Bacterial cytidine deaminase presents a chemically mixed site, made mostly of loops, where positively charged arginines and exposed backbone groups lie near a proline and a tyrosine. A binder has to compensate the polar groups for the water they lose while also fitting against the rings.

Target sequence: MSGSDEETRRLLDAAADARRRAVAPYSRFRVGAALEDAEGNVWTGANVESSSFGLSICAERVALFKALSEGVRSFRRIAIAAHGKGLVPPCGACRQVLQDHAPGIEVILYDPRSGEREVTTLEVLYPSPFGHGALGGEEGE

The starting design was a helical minibinder of 92 residues: GFEEMLDRARARSRRHLRRLARFLEAQNRRLAEEGDDEEIRADIRENAMFIDLLKGYLRGDPALGAEARRRYDAFSPEERAEADRVFRFWTA

Modelled complex:
């Protein structure tokens, strides 16, 4: 059993804190993410909405892209904090991007308002991901 | 500022502004159902200011316009800057 309760609590707290910094003026739906790399460092992100909805970016991608842009390539788990009528899993785009760069990552879904949480894996959430070959037709990505 | 928001409202169709006011009212009802913490209350206050501004303009009601300005002036500088940004996106 890895990941002490204190380490897990710190990760959840980091996600909840990041959530408060979300820029979600249209939906008022705030999400925070805390991504733990293989060295135990934590990378946070919060969602940022655009009036052009295709340009909005999820908290998970903010956290992941920050870590990747700093040269980090190995990840253990990601905590996703949101308020809702149940735990909020990553959207399809975020599942694909996490699969691309952090296959098998443990995912902790967390509601800081209720205290509810669920530990799962990317494999459970996204069992049949598109492979790079399966995405054919999109050039320049 | 508040005057910029009035100018932007005046530049949009009345149909658009009515739809926006209805959307914001519905959002406030949803937010009130989600709970009662400071984050929710702050969101509701921002929407209430937008609603008063829009209805004041649409109805030609100076009391609603004055109420919208009072709400806006009660915001912190940070809250006013956010309201300005949000309204610009809604009236783009």
């Amino acid at each position: 059993m890895s990941g002490s309760d204190e380490e897990t609590r710190r990760l959840l707290d980091a996600a909840a804190d990041a959530r408060r910094r979300a820029v979600a003026p249209y939906s008022r739906f705030r999400v925070g993410a805390a991504l733990e790399d293989a060295e135990g460092n934590v990378w946070t992100g919060a969602n940022v909405e655009s009036s052009s909805f295709g340009l909005s970016i999820c908290a998970e991608r903010v956290a992941l892209f920050k870590a990747l842009s700093e040269g980090v390539r190995s990840f253990r788990r990601i905590a996703i904090a949101a308020h809702g009528k149940g735990l909020v899993p990553p959207c399809g785009a975020c599942r694909q991007v996490l699969q691309d760069h952090a296959p098998g990552i443990e995912v902790i879904l967390y509601d800081p308002r209720s205290g509810e949480r669920e530990v799962t894996t990317l494999e459970v959430l996204y069992p049949s991901p598109f492979g790079h070959g399966a995405l054919g037709g999109e050039e320049g990505e | 500022g508040f005057e910029e928001m009035l100018d932007r409202a005046r530049a949009r169709s009345r149909r658009h502004l009515r739809r926006l006011a209805r959307f914001l009212e519905a959002q406030n009802r949803r937010l009130a159902e989600e709970g009662d913490d400071e984050e929710i209350r702050a969101d509701i206050r921002e929407n209430a200011m937008f609603i008063d501004l829009l209805k004041g303009y649409l109805r030609g009601d100076p009391a609603l316009g004055a109420e919208a300005r009072r709400r806006y002036d009660a915001f912190s500088p940070e809250e006013r800057a956010e309201a300005d940004r949000v309204f610009r996106f809604w009236t783009a």

All structures and outcomes here are computed predictions, with no affinity measurements behind them. Each round made a change to the working design, meaning the best-ranked variant up to that point.

## Round 1: Q27W

Binder Q27, in helix 2, hydrogen-bonded to the backbone of target Y26 and to target R28, against which it also rested. With tryptophan there, the design ranked far worse. No reliable binding arrangement emerged, perhaps because the bulky indole could not reproduce the amide's hydrogen bonds.

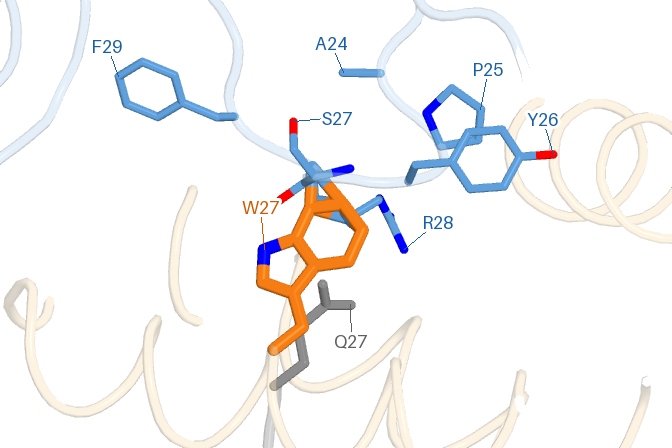
Q27W is shown beside target P25, Y26, S27 and R28, with the old side chain gray, the new one orange and target residues blue. Each close-up shows one of several predicted models, with close polar atoms joined by dashes; the text follows the consensus of the predictions, so the two can differ.

## Round 2: L31W

Further along helix 2, binder L31 lay against target R28. Changing it to tryptophan weakened the modelled interaction. The binder could no longer be placed with confidence, so crowding around the arginine is only a possible explanation.

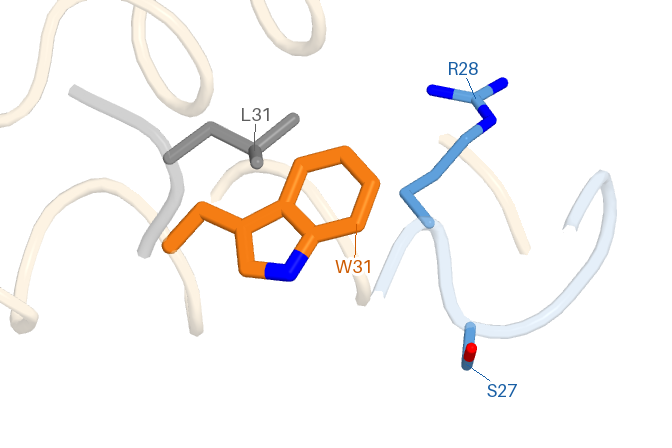
L31W is shown with target S27 and R28.

## Round 3: D43E

Binder D43, in helix 3, sat against target R28 and formed salt bridges with target R28 and R30. Lengthening it to glutamate was computed to be highly unfavorable, and the complex's geometry became uncertain. Since the charge was preserved, side-chain length probably mattered.

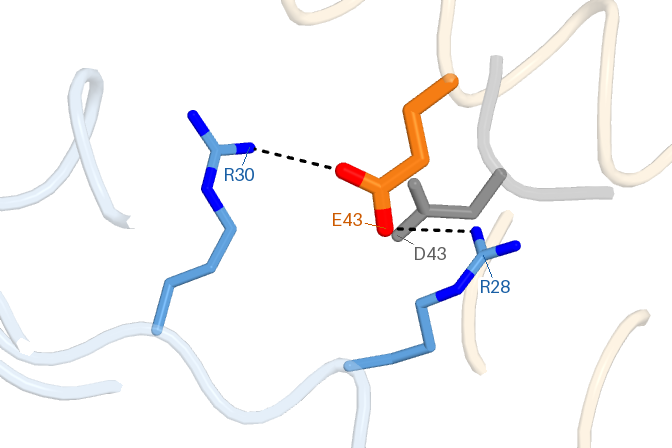
D43E is shown with target R28 and R30.

## Round 4: Q27E

This change put an acid in place of the binder amide that bonded to target R28 and the Y26 backbone. The variant ranked far worse and gave no dependable model of the complex. Charged glutamate cannot donate a hydrogen bond, so this result and Q27W suggest that both glutamine's shape and its donor group mattered.

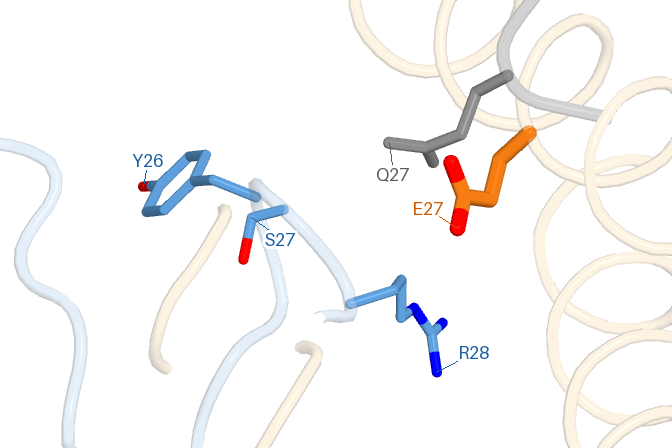
Q27E is shown with target Y26, S27 and R28.

## Round 5: F23I

Binder F23, in helix 2, only grazed target Y26. Isoleucine left the ranking about the same and was not kept. It made no consistent target contact, suggesting that the ring had contributed little in this design.

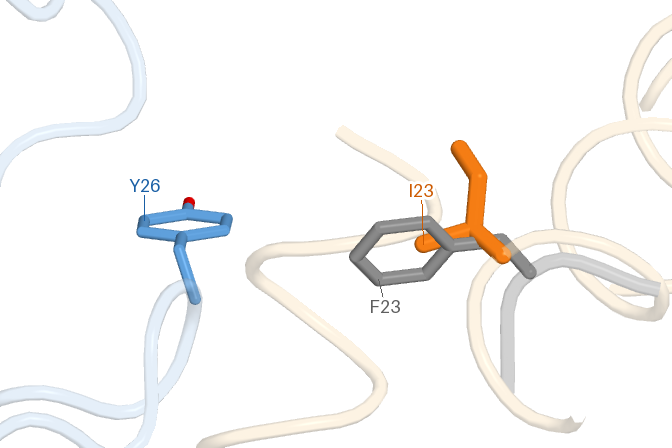
F23I is shown with target Y26.

## Round 6: F89I

In helix 5, binder F89 made glancing contact with target Y26 and S51. The modelled interaction got stronger with isoleucine, and F89I entered the working design. I89 nestled against target P25 and Y26, while binder W90 gained contact with P25 and binder Q27 gained a hydrogen bond to its backbone. The smaller, branched side chain may have let the loop sit closer.

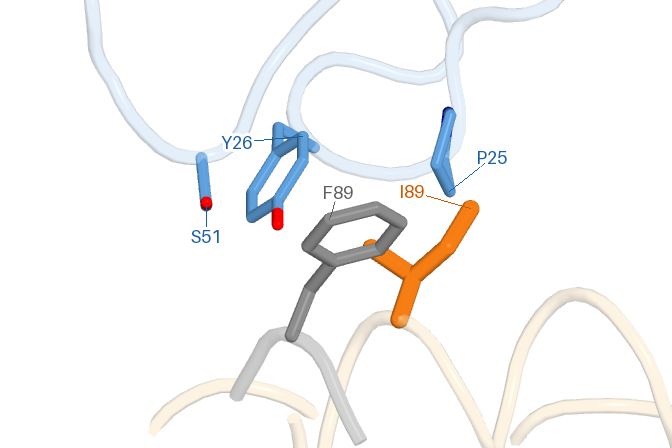
F89I is shown with target P25, Y26 and S51.

## Round 7: L24F

Binder L24, in helix 2, had no persistent contact with the target. Its change to phenylalanine ranked worse. F24 did not engage the target either, but binder Q27 and W90 lost their new contacts with target P25. Extra bulk may have shifted the binder's helices.

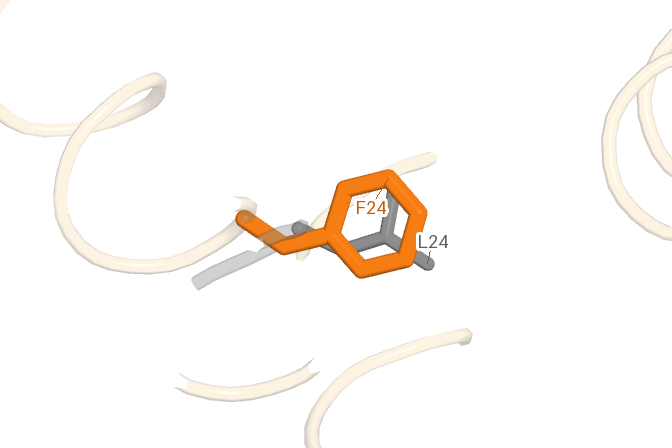
L24F is shown with no target residue near enough to draw.

## Round 8: L31D

Aspartate replaced the binder leucine that leaned on target R28. The change was computed to be unfavorable. Despite its opposite charge, D31 formed no lasting contact with the arginine. Taken with L31W, this suggests a preference for a medium-sized nonpolar side chain.

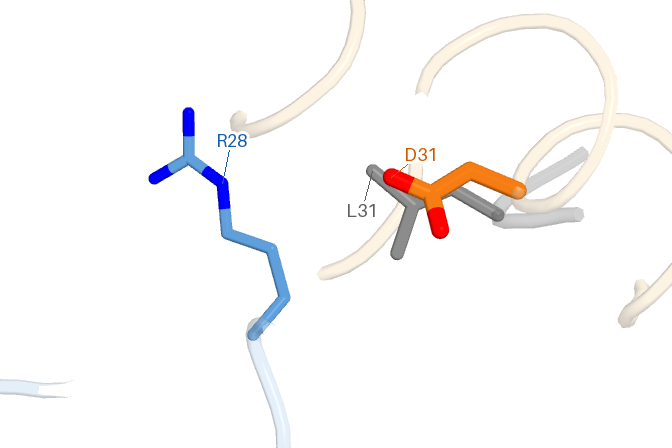
L31D is shown with target R28.

## Round 9: D37E

Binder D37, in the loop between helices 2 and 3, formed a salt bridge with target R113. Glutamate ranked about equally, so aspartate stayed. E37 retained the bridge and also lay along R113; a loop can plausibly absorb the extra length.

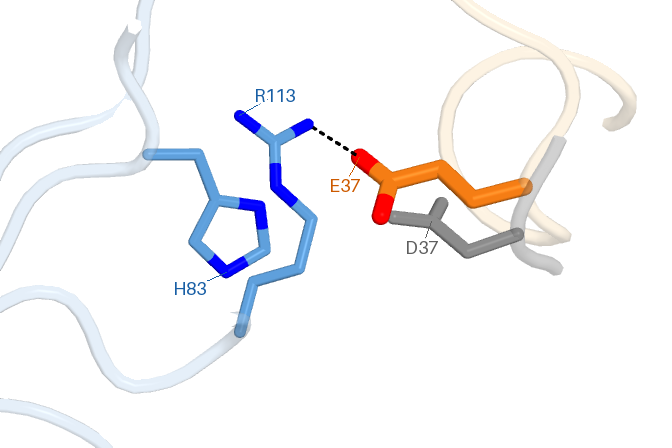
D37E is shown with target H83 and R113.

## Round 10: E34I

Binder E34, in helix 2, brushed target R113. The modelled interaction was essentially unchanged by isoleucine, which was not adopted. I34 had no regular target partner, consistent with a peripheral position.

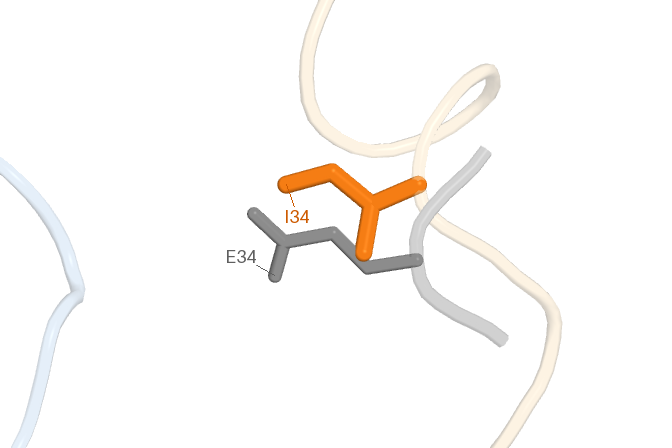
E34I is shown with no target residue close enough to include.

## Round 11: W90L

In helix 5, binder W90 covered target P25 and Y26. Leucine ranked better and was carried forward alongside F89I. L90 touched the same residues, so the contacts alone do not explain the gain; the indole may have been larger than this patch comfortably allowed.

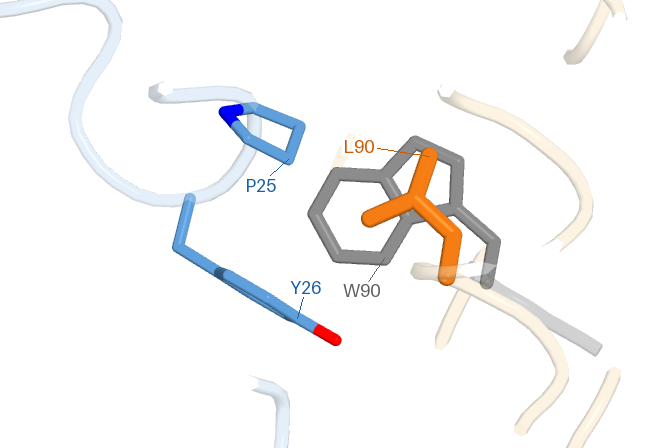
W90L is shown with target P25 and Y26.

## Round 12: D43E

Glutamate was tried again at binder D43, which still bridged target R28 and R30 in the updated working design. The modelled interaction became much weaker. E43 stayed against R28 but kept a salt bridge only to R30, and binder E39 lost its close packing with target R30. The longer side chain probably misplaced the carboxylate between the arginines.

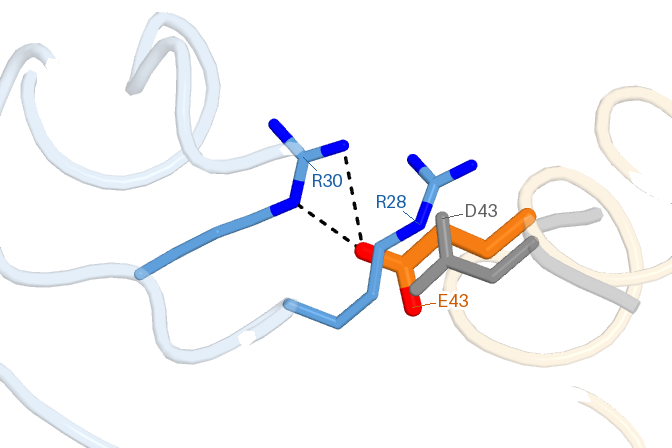
D43E is shown beside target R28 and R30.

## Round 13: E46Y

Binder E46, in helix 3, also formed a salt bridge with target R28. Tyrosine in its place ranked far worse. The neutral ring only skimmed R28, and losing the charge pair is the likely cause.

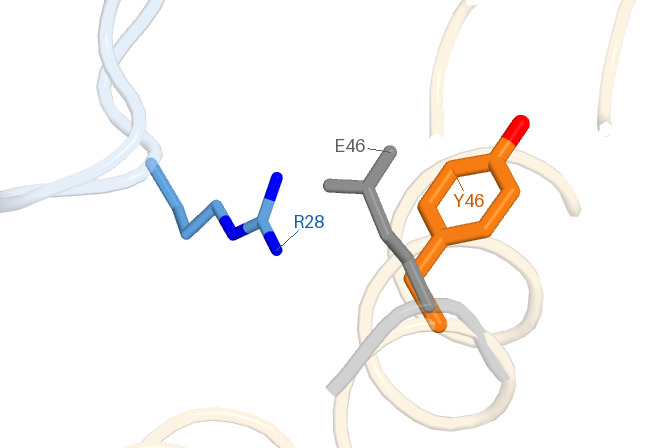
E46Y is shown with target R28.

## Round 14: D43A

Alanine removed the binder carboxylate that linked target R28 and R30. This was computed to be unfavorable, though less so than glutamate. A43 still touched R28, but its salt bridges were gone, as was binder E39's packing against target R30. New contact between binder D37 and target R113, and a salt bridge from binder E82 to target R30, may have partly compensated. A misplaced acid apparently cost more than a missing one.

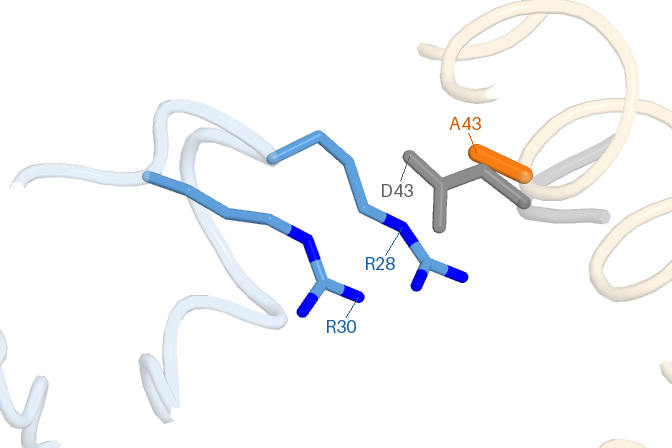
D43A is shown with target R28 and R30.

## Round 15: V86N

Binder V86, in helix 5, lightly touched target P25 and R28. Asparagine strengthened the modelled interaction and joined the working design. N86 settled against P25, and binder R85 came to lie on target V23. No hydrogen bond from N86 to the target appeared, so a closer local fit is the likelier reason.

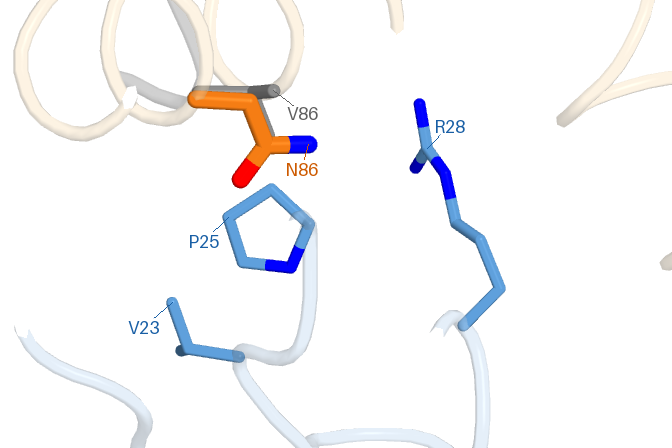
V86N is shown with target V23, P25 and R28.

## Round 16: A74R

Binder A74, in helix 4, made no sustained target contact. Arginine made no appreciable difference to the ranking and was not retained. R74 found no steady partner on the target either, presumably because it lay outside the interface.

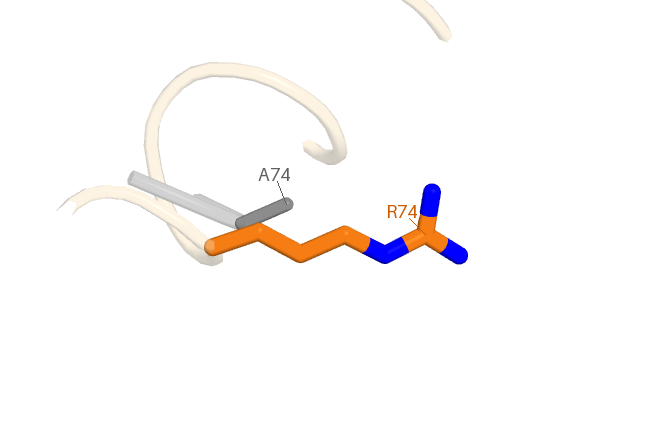
A74R is shown with no target residue within drawing range.

## Round 17: L90F

Phenylalanine replaced binder L90, which rested on target P25 and Y26. The two versions ranked about the same, and leucine remained. F90 met the same residues, suggesting that tryptophan's drawback had been its size or shape rather than aromaticity.

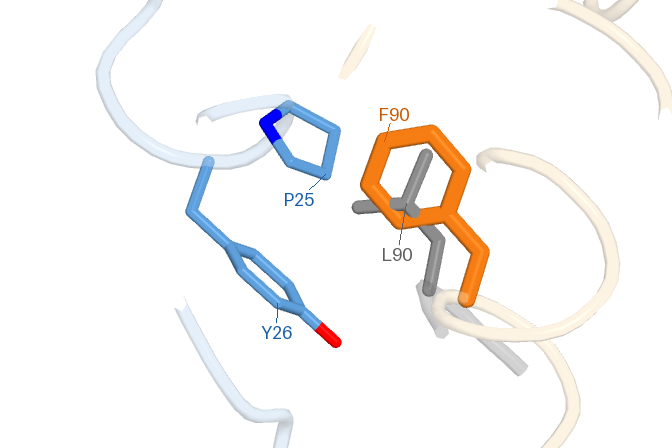
L90F is shown with target P25 and Y26.

## The final design and the target's preferences

The best design combined V86N, F89I and W90L. It ranked far better than the start, and its interface was predicted with confidence.

Final sequence: GFEEMLDRARARSRRHLRRLARFLEAQNRRLAEEGDDEEIRADIRENAMFIDLLKGYLRGDPALGAEARRRYDAFSPEERAEADRNFRILTA

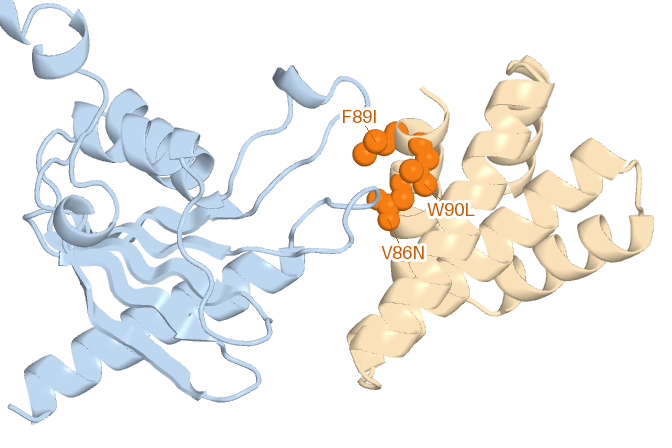
The whole final complex is shown with the target pale blue, the binder pale orange and side chains that differ from the start as orange spheres.

The predictions favor a binder that surrounds target R28 precisely. That means glutamine at 27, which also bonds to the target backbone at P25 and Y26, leucine at 31, a short acid at 43 reaching target R28 and R30, and an acid at 46. Binder N47 hydrogen-bonded to target R28, binder R30 to the target S27 backbone, and binder E39 paired with target R19 and R30, though these positions were never varied. Either acid at binder position 37 suited target R113.

Over target P25 and Y26, the predictions favor moderately sized nonpolar side chains on helix 5, with isoleucine at 89 and leucine or phenylalanine at 90, accompanied by asparagine at 86. They disfavor tryptophan at binder positions 27, 31 and 90, phenylalanine at 24 and 89, lengthening or removing the acid at 43, and tyrosine at 46. Acids at 27 and 31 also ranked worse, so a nearby arginine is not enough reason to add negative charge.